Side-chain replacements in a minibinder against a Frankiaceae FMN-binding protein

The starting design was a 75-residue minibinder, modelled with its first helix lying against a pyridoxamine 5'-phosphate oxidase-related FMN-binding protein from Frankiaceae.

Target sequence: MSRKMYSAQEIKEFIEEFRANGGRPAGLFEGATLLLLDSGPEPDGSPHVCPLNFYPDKGRYYVFAANDGADEDPRWLGQLRANPAATIEVDGKVLQVTAVELHGGERSSIYARQAARNPQFEHFQNLTSRVIPVVALVPTKGA

Starting design: SIHDLSPFARLMFMLLISVLYNRGVIKAIGGKLHVVDQKKAEEFIKRALEMISEEDRELFYKNMEEFLVGYKRVR

A model of the two together, with the target as the first chain:
């Protein structure tokens, strides 16, 4: 098996542990600001669920398309651009959200707040000339 | 580099840095992350290593040593 296949299984097991722990990070990662994003199905109909670090503010969940500083956008970003309706699992809740991509000063302000509390995000920005997109995940009414 | 780690090992690396920072085990000085508590850093890193495949462990350690100023693994 390739390392990619083993990693996919390990991520699946991590997601299962998160869900078994009441929708929260367990053990070593207890208290981390982590959510699961279901950004829409793969072409074969299977879900695409990503564990992501987030910045919480005023009832919104901001996620960062850093892709560990790579020059390519993560796949979940393309999915949200195509269809902004998504589901997140966070803080023991399952929420329907609308993705709103930030621009200009608003994008830069939120990115700076994340970098201020997690300097690894400054490192990610230094690895690429890509302006790292920031996406607000906004809970929807009646969801 | 971290790009040579499997996707899961990269996720663990990113989450671990966040945990170490939030718990005061590392801190930002001059745009770099410095170890404040070597014993806790080693403890947390070893726990993270137990979660990743054996093939990634040496590279994970190597990247941690390069990324965290003042960290040296216990051999």
């Amino acid at each position: 098996m390739s390392r990619k296949m083993y990693s996919a299984q390990e991520i699946k097991e991590f997601i299962e542990e998160f869900r078994a722990n009441g929708g929260r990070p367990a053990g070593l990662f207890e208290g981390a600001t982590l959510l699961l994003l279901d950004s829409g199905p793969e072409p074969d109909g299977s879900p695409h669920v990503c564990p992501l670090n987030f910045y919480p503010d005023k009832g919104r969940y901001y996620v960062f398309a850093a892709n560990d500083g790579a020059d390519e956008d993560p796949r979940w970003l393309g999915q949200l651009r195509a269809n902004p309706a998504a589901t997140i699992e966070v803080d023991g809740k399952v929420l329907q959200v609308t993705a709103v991509e930030l621009h200009g000063g608003e994008r830069s302000s939120i990115y700076a707040r994340q970098a201020a509390r997690n300097p690894q995000f400054e490192h990610f920005q230094n690895l690429t000339s890509r302006v790292i997109p920031v996406v607000a995940l906004v809970p929807t009414k009646g969801a | 580099s971290i790009h040579d780690l499997s996707p899961f090992a990269r996720l663990m690396f990113m989450l671990l840095i966040s945990v170490l920072y939030n718990r005061g085990v590392i801190k930002a000085i001059g745009g770099k992350l410095h170890v404040v508590d070597q014993k806790k850093a080693e403890e947390f890193i070893k726990r993270a290593l137990e979660m990743i495949s054996e093939e990634d462990r040496e590279l994970f350690y190597k990247n941690m040593e390069e990324f965290l100023v003042g960290y040296k693994r216990v051999r």

Along that helix, binder Phe8, Met12, Leu15 and Val19 covered a hydrophobic patch around target Phe14 and Phe29, while binder Arg10 paired with target Asp68. The second helix passed over target Leu28, and the third reached target Gln120 and His123. All structures and binding outcomes described here were computed, and none was measured.

The first mutant changed Phe44 to Met in the second helix, and affinity was predicted to increase. Both side chains rested on target Leu28, while binder Ala28 lost contact with target Pro119. Flexible methionine may have fitted the leucine better than a rigid ring did. This mutant became the working design.

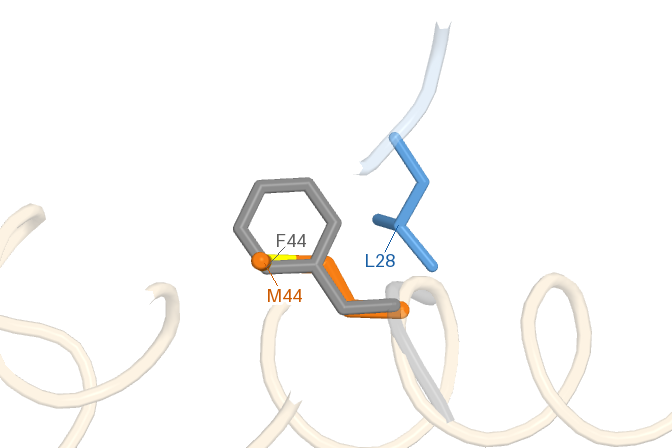
Phe44 to Met beside target Leu28, with the old side chain in gray, the new one in orange and the target residue in blue. Here and below, any dashes link polar atoms that lie close in one sampled model; the discussion ignores those that don't recur across predictions.

Changing Arg47 to Lys, a turn further along, was expected to leave binding as it was. Arginine had leaned on target Leu28, whereas the shorter lysine only grazed it, and binder Leu11 drew away from target Phe14. These losses apparently cost little, and Arg47 stayed.

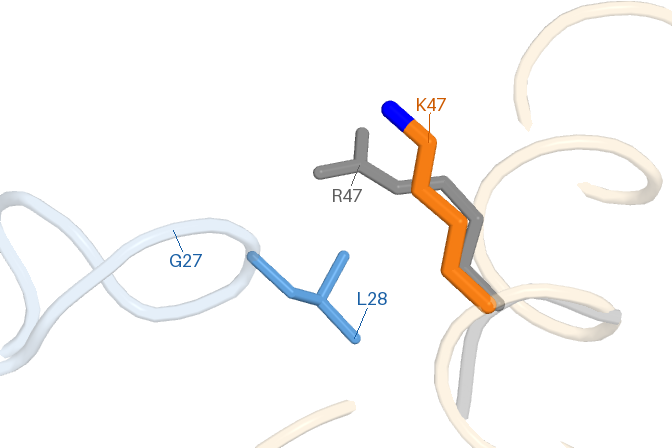
Arg47 to Lys, with target Gly27 and Leu28.

For Ala48 to Trp, also in the second helix, the prediction was weaker binding. The large indole made scarcely more contact with target Leu28 than alanine had. Binder Leu16 and Ala28 gained contacts, but binder Arg23 lost its hydrogen bond to the target Leu28 backbone and binder Phe67 left target Gln120. The added bulk may have shifted the binder's seating, and alanine was retained.

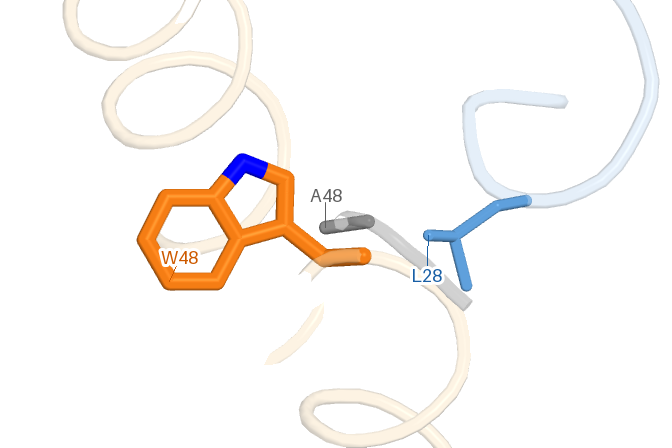
Ala48 to Trp, with target Leu28.

With Asp4 to Gln in the opening loop and Phe8 to Tyr in the first helix, predicted affinity stayed put. Position 4 kept its backbone hydrogen bond to target Arg3. Tyrosine preserved the ring's contacts with target Ser7, Glu10 and Ile11 but not Phe14, and binder Glu55 came against target Arg3. A similar aromatic ring seemed tolerable in this pairing, but neither replacement was kept.

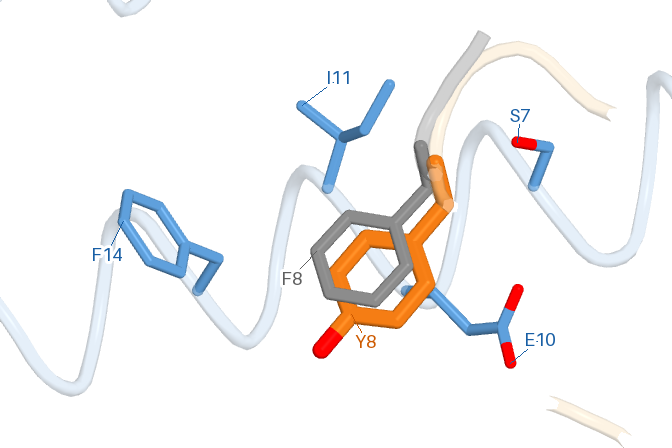
Phe8 to Tyr, with target Ser7, Glu10, Ile11 and Phe14.

The replacement Ser53 to Lys, in the loop before the third helix, was expected to make no real difference. Serine had touched target Tyr6 and made a backbone hydrogen bond to target Glu10. Lysine lay against both without that bond, and formed no salt bridge despite its complementary charge. The exchange appeared even, and serine remained.

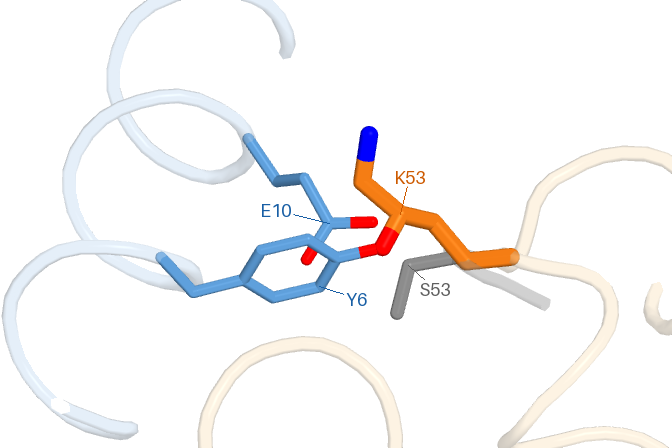
Ser53 to Lys, with target Tyr6 and Glu10.

The call for Phe8 to Leu together with Leu11 to Val, both in the first helix, was a fall in predicted binding. Leu8 still reached target Glu10, Ile11 and Phe14 but lost both packing and the backbone hydrogen bond at target Ser7. Val11 held target Pro51 but fell short of target Phe14. Binder Ser6 gained a hydrogen bond to target Glu10, while binder Arg10 packed less closely with target Asp68. The smaller side chains probably underfilled the interface, though neither could be blamed alone, and both were dropped.

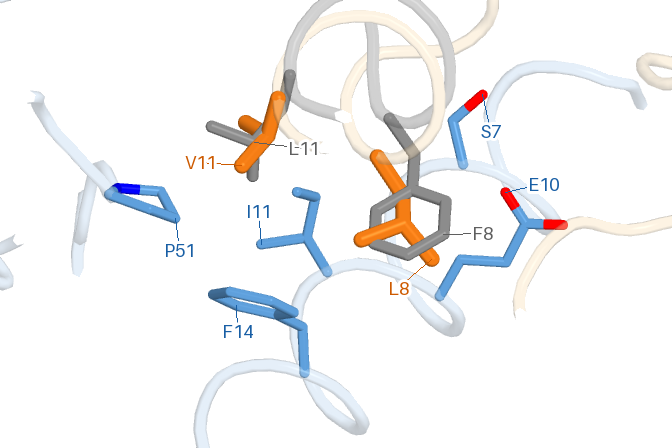
Phe8 to Leu and Leu11 to Val, with target Ser7, Glu10, Ile11, Phe14 and Pro51.

On changing His3 to Ile in the opening loop, computed affinity held steady. Histidine had lain against target Asp68 and Ala70 and hydrogen-bonded to the Asp68 backbone. Isoleucine, whose side chain cannot make such a bond, merely brushed Asp68. This suggested that the histidine's contacts contributed little, and the working design was unchanged.

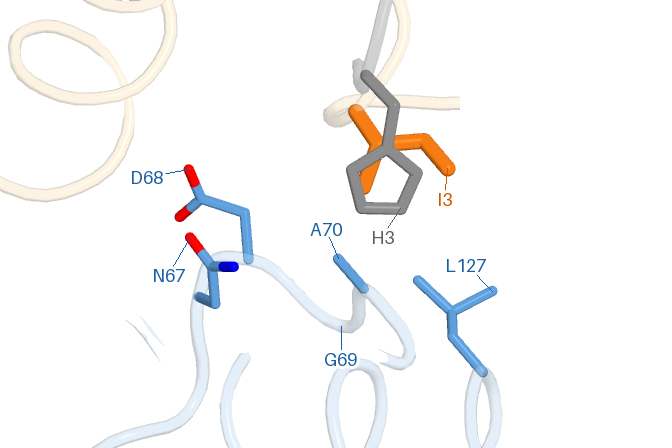
His3 to Ile, with target Asn67, Asp68, Gly69, Ala70 and Leu127.

Changing Ser53 to Pro was predicted to leave binding much the same. With proline, which lacks an amide hydrogen, the loop lost its backbone hydrogen bond to target Glu10, along with its contact with target Tyr6. As in the lysine mutant, the bond seemed dispensable. Proline was not adopted.

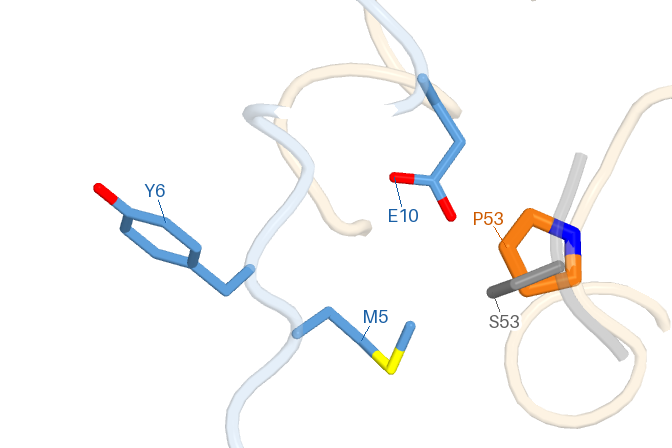
Ser53 to Pro, with target Met5, Tyr6 and Glu10.

For Ser6 to Leu in the opening loop, combined with Leu16 to Ile in the first helix, the forecast was flat. Both original residues had only skimmed the target, whereas Leu6 settled on target Arg3 and Ser7, and Ile16 on target Leu28. However, binder Asp4 lost its backbone hydrogen bond to target Arg3, and binder Pro7 left target Ser7. Gains and losses may have cancelled, and the pair was set aside.

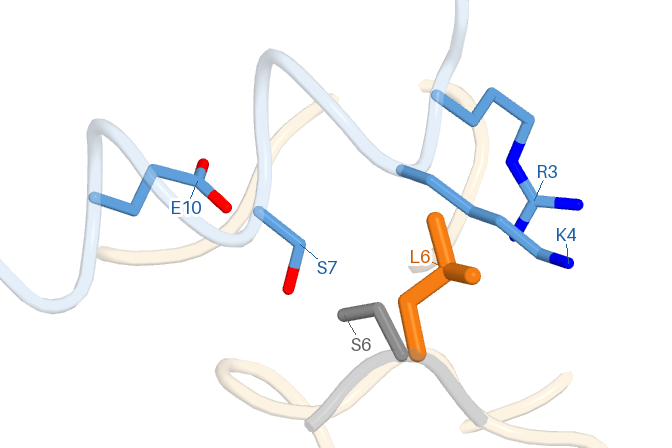
Ser6 to Leu, with target Arg3, Lys4, Ser7 and Glu10.

With Phe67 to Arg in the third helix, affinity was predicted to rise. Phenylalanine had rested against target Gln120 and His123. Arginine kept the histidine contact and hydrogen-bonded to the glutamine, so a long hydrogen-bond donor plausibly suited this polar surface better than a nonpolar ring. Arg67 joined Met44 in the working design.

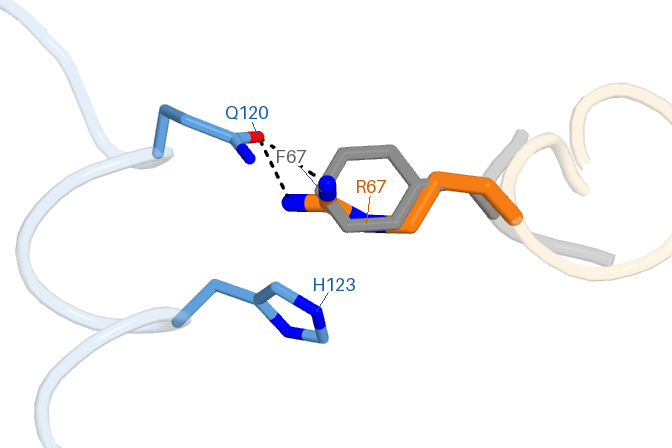
Phe67 to Arg, with target Gln120 and His123.

Pairing Pro7 to Leu, at the start of the first helix, with Met44 to Leu was expected to leave affinity unchanged. Position 7 exchanged packing against target Ser7 for a backbone hydrogen bond to it, while Leu44 hardly reached target Leu28. Binder Met14 met target Asn53, and binder Arg23 lost its hydrogen bond to the target Glu30 backbone. The separate effects could not be resolved, and neither replacement was carried forward.

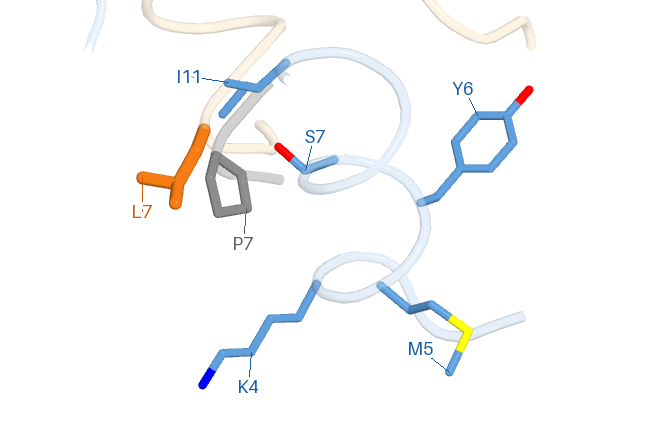
Pro7 to Leu, with target Lys4, Met5, Tyr6, Ser7 and Ile11.

The prediction for Arg67 to His was a drop in binding. Histidine hydrogen-bonded to target His123 instead of Gln120, and new contacts of binder Met14 with target Phe121 and binder Ser53 with target Tyr6 did not compensate. A hydrogen bond alone thus seemed insufficient at this position, where arginine's reach or charge may have mattered. Arg67 was retained.

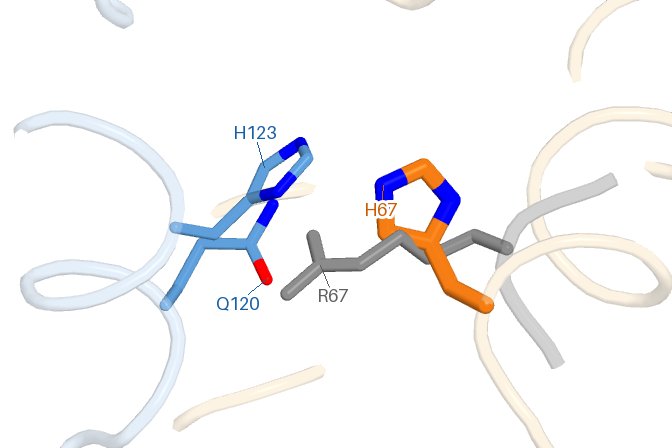
Arg67 to His, with target Gln120 and His123.

After changing Phe8 to Lys, modelled affinity decreased. Lysine formed a salt bridge with target Glu13 but abandoned the contacts with target Ser7, Glu10, Ile11 and Phe14, and binder Ser53 lost its backbone hydrogen bond to target Glu10. An ion pair was probably poor compensation for the surface the ring had covered, and phenylalanine stayed.

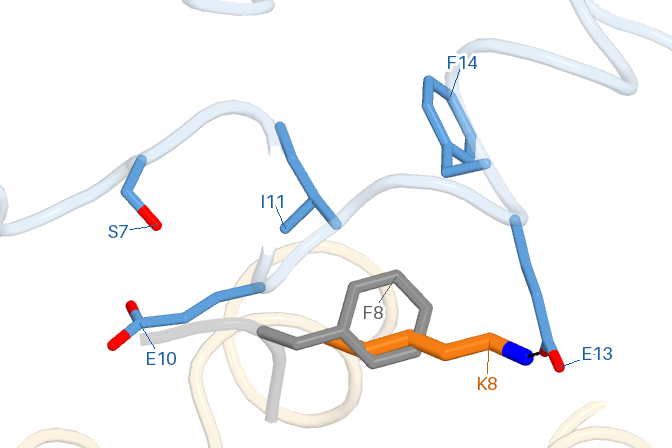
Phe8 to Lys, with target Ser7, Glu10, Ile11, Glu13 and Phe14.

Combining Arg10 to Tyr in the first helix with Arg47 to Val in the second was expected to weaken binding. Tyrosine lay against target Asp68 and Phe124 but could not reproduce the salt bridge, and binder Met14 and Ile17 withdrew from target Gln120. Valine maintained contact with target Leu28. The lost charge pair was the likelier cause, although no mutant isolated it, and both arginines were kept.

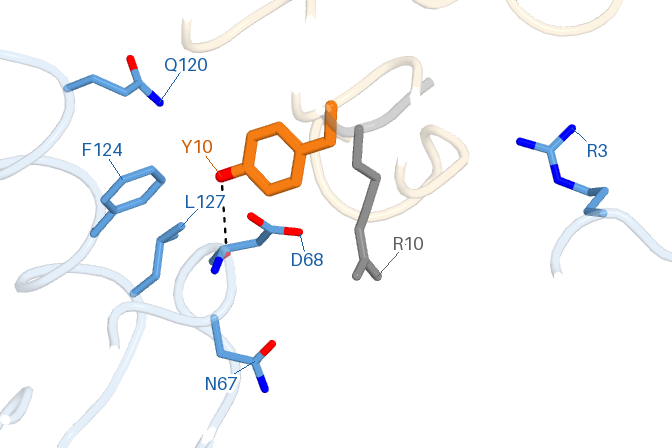
Arg10 to Tyr, with target Arg3, Asn67, Asp68, Gln120, Phe124 and Leu127.

For Met12 to Val with Met14 to Phe, both in the first helix, the prediction was stronger binding. Valine stayed on target Phe29 but no longer reached target Phe14. The binder's new Phe14 kept methionine's contacts with target Gln120 and Phe124 and extended to target Asp68. A broad ring may have filled this space better, but the gain could be assigned only to the pair, and both entered the working design.

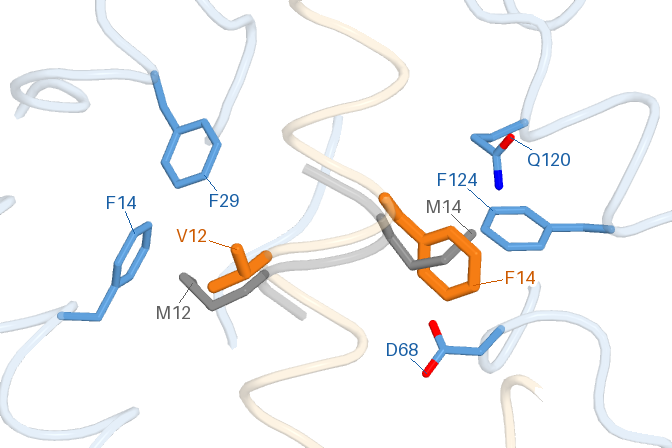
Met14 to Phe and Met12 to Val, with target Phe14, Phe29, Asp68, Gln120 and Phe124.

With Arg47 to His, predicted affinity stayed about level. Histidine rested on target Leu28 as arginine had, which suggested that this contact needed no fixed positive charge. The replacement was not taken up.

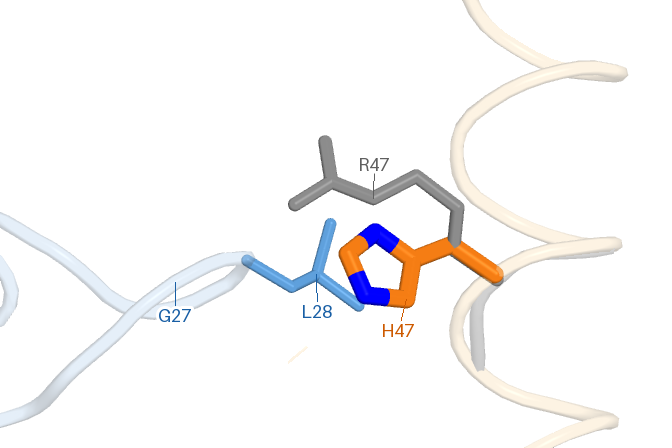
Arg47 to His, with target Gly27 and Leu28.

The best design overall carried Met12 to Val, Met14 to Phe, Phe44 to Met and Phe67 to Arg. It was predicted to bind far better than the starting design, and its interface was modelled with confidence.

Final design: SIHDLSPFARLVFFLLISVLYNRGVIKAIGGKLHVVDQKKAEEMIKRALEMISEEDRELFYKNMEERLVGYKRVR

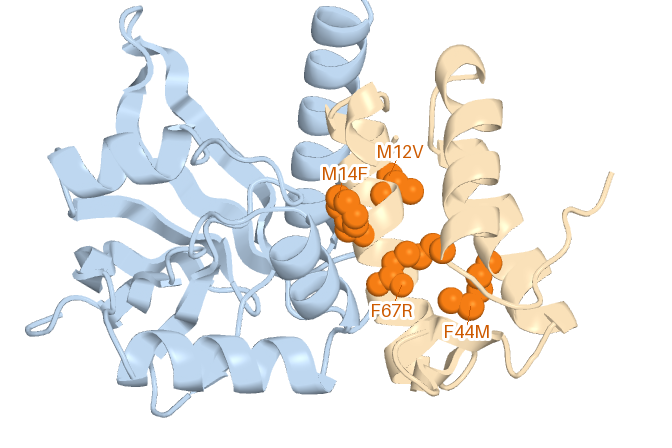
The whole final complex, with the target in pale blue, the binder in pale orange and the side chains that differ from the start as orange spheres.

Taken together, the predictions favored an interface carried by a largely hydrophobic face of the first helix. An aromatic ring at binder position 8, with Leu11, Val12, Leu15 and Val19, covered the surface formed by target Ile11, Phe14, Phe29, Leu34 and Pro51. Alongside it, the favored arrangement paired binder Arg10 with target Asp68 and set binder Phe14, tested only with Val12, against target Phe124. On the flanking helices, methionine was preferred to phenylalanine at position 44, beside target Leu28. Arginine was preferred to phenylalanine or histidine at position 67, beside target His123, although its hydrogen bond to target Gln120 was not evident in the final model.

The predictions were largely indifferent to the single replacements tried at binder positions 3, 47 and 53. They disfavored lysine at position 8, smaller side chains at positions 8 and 11 together, a bulky tryptophan at position 48, and the joint loss of Arg10 and Arg47.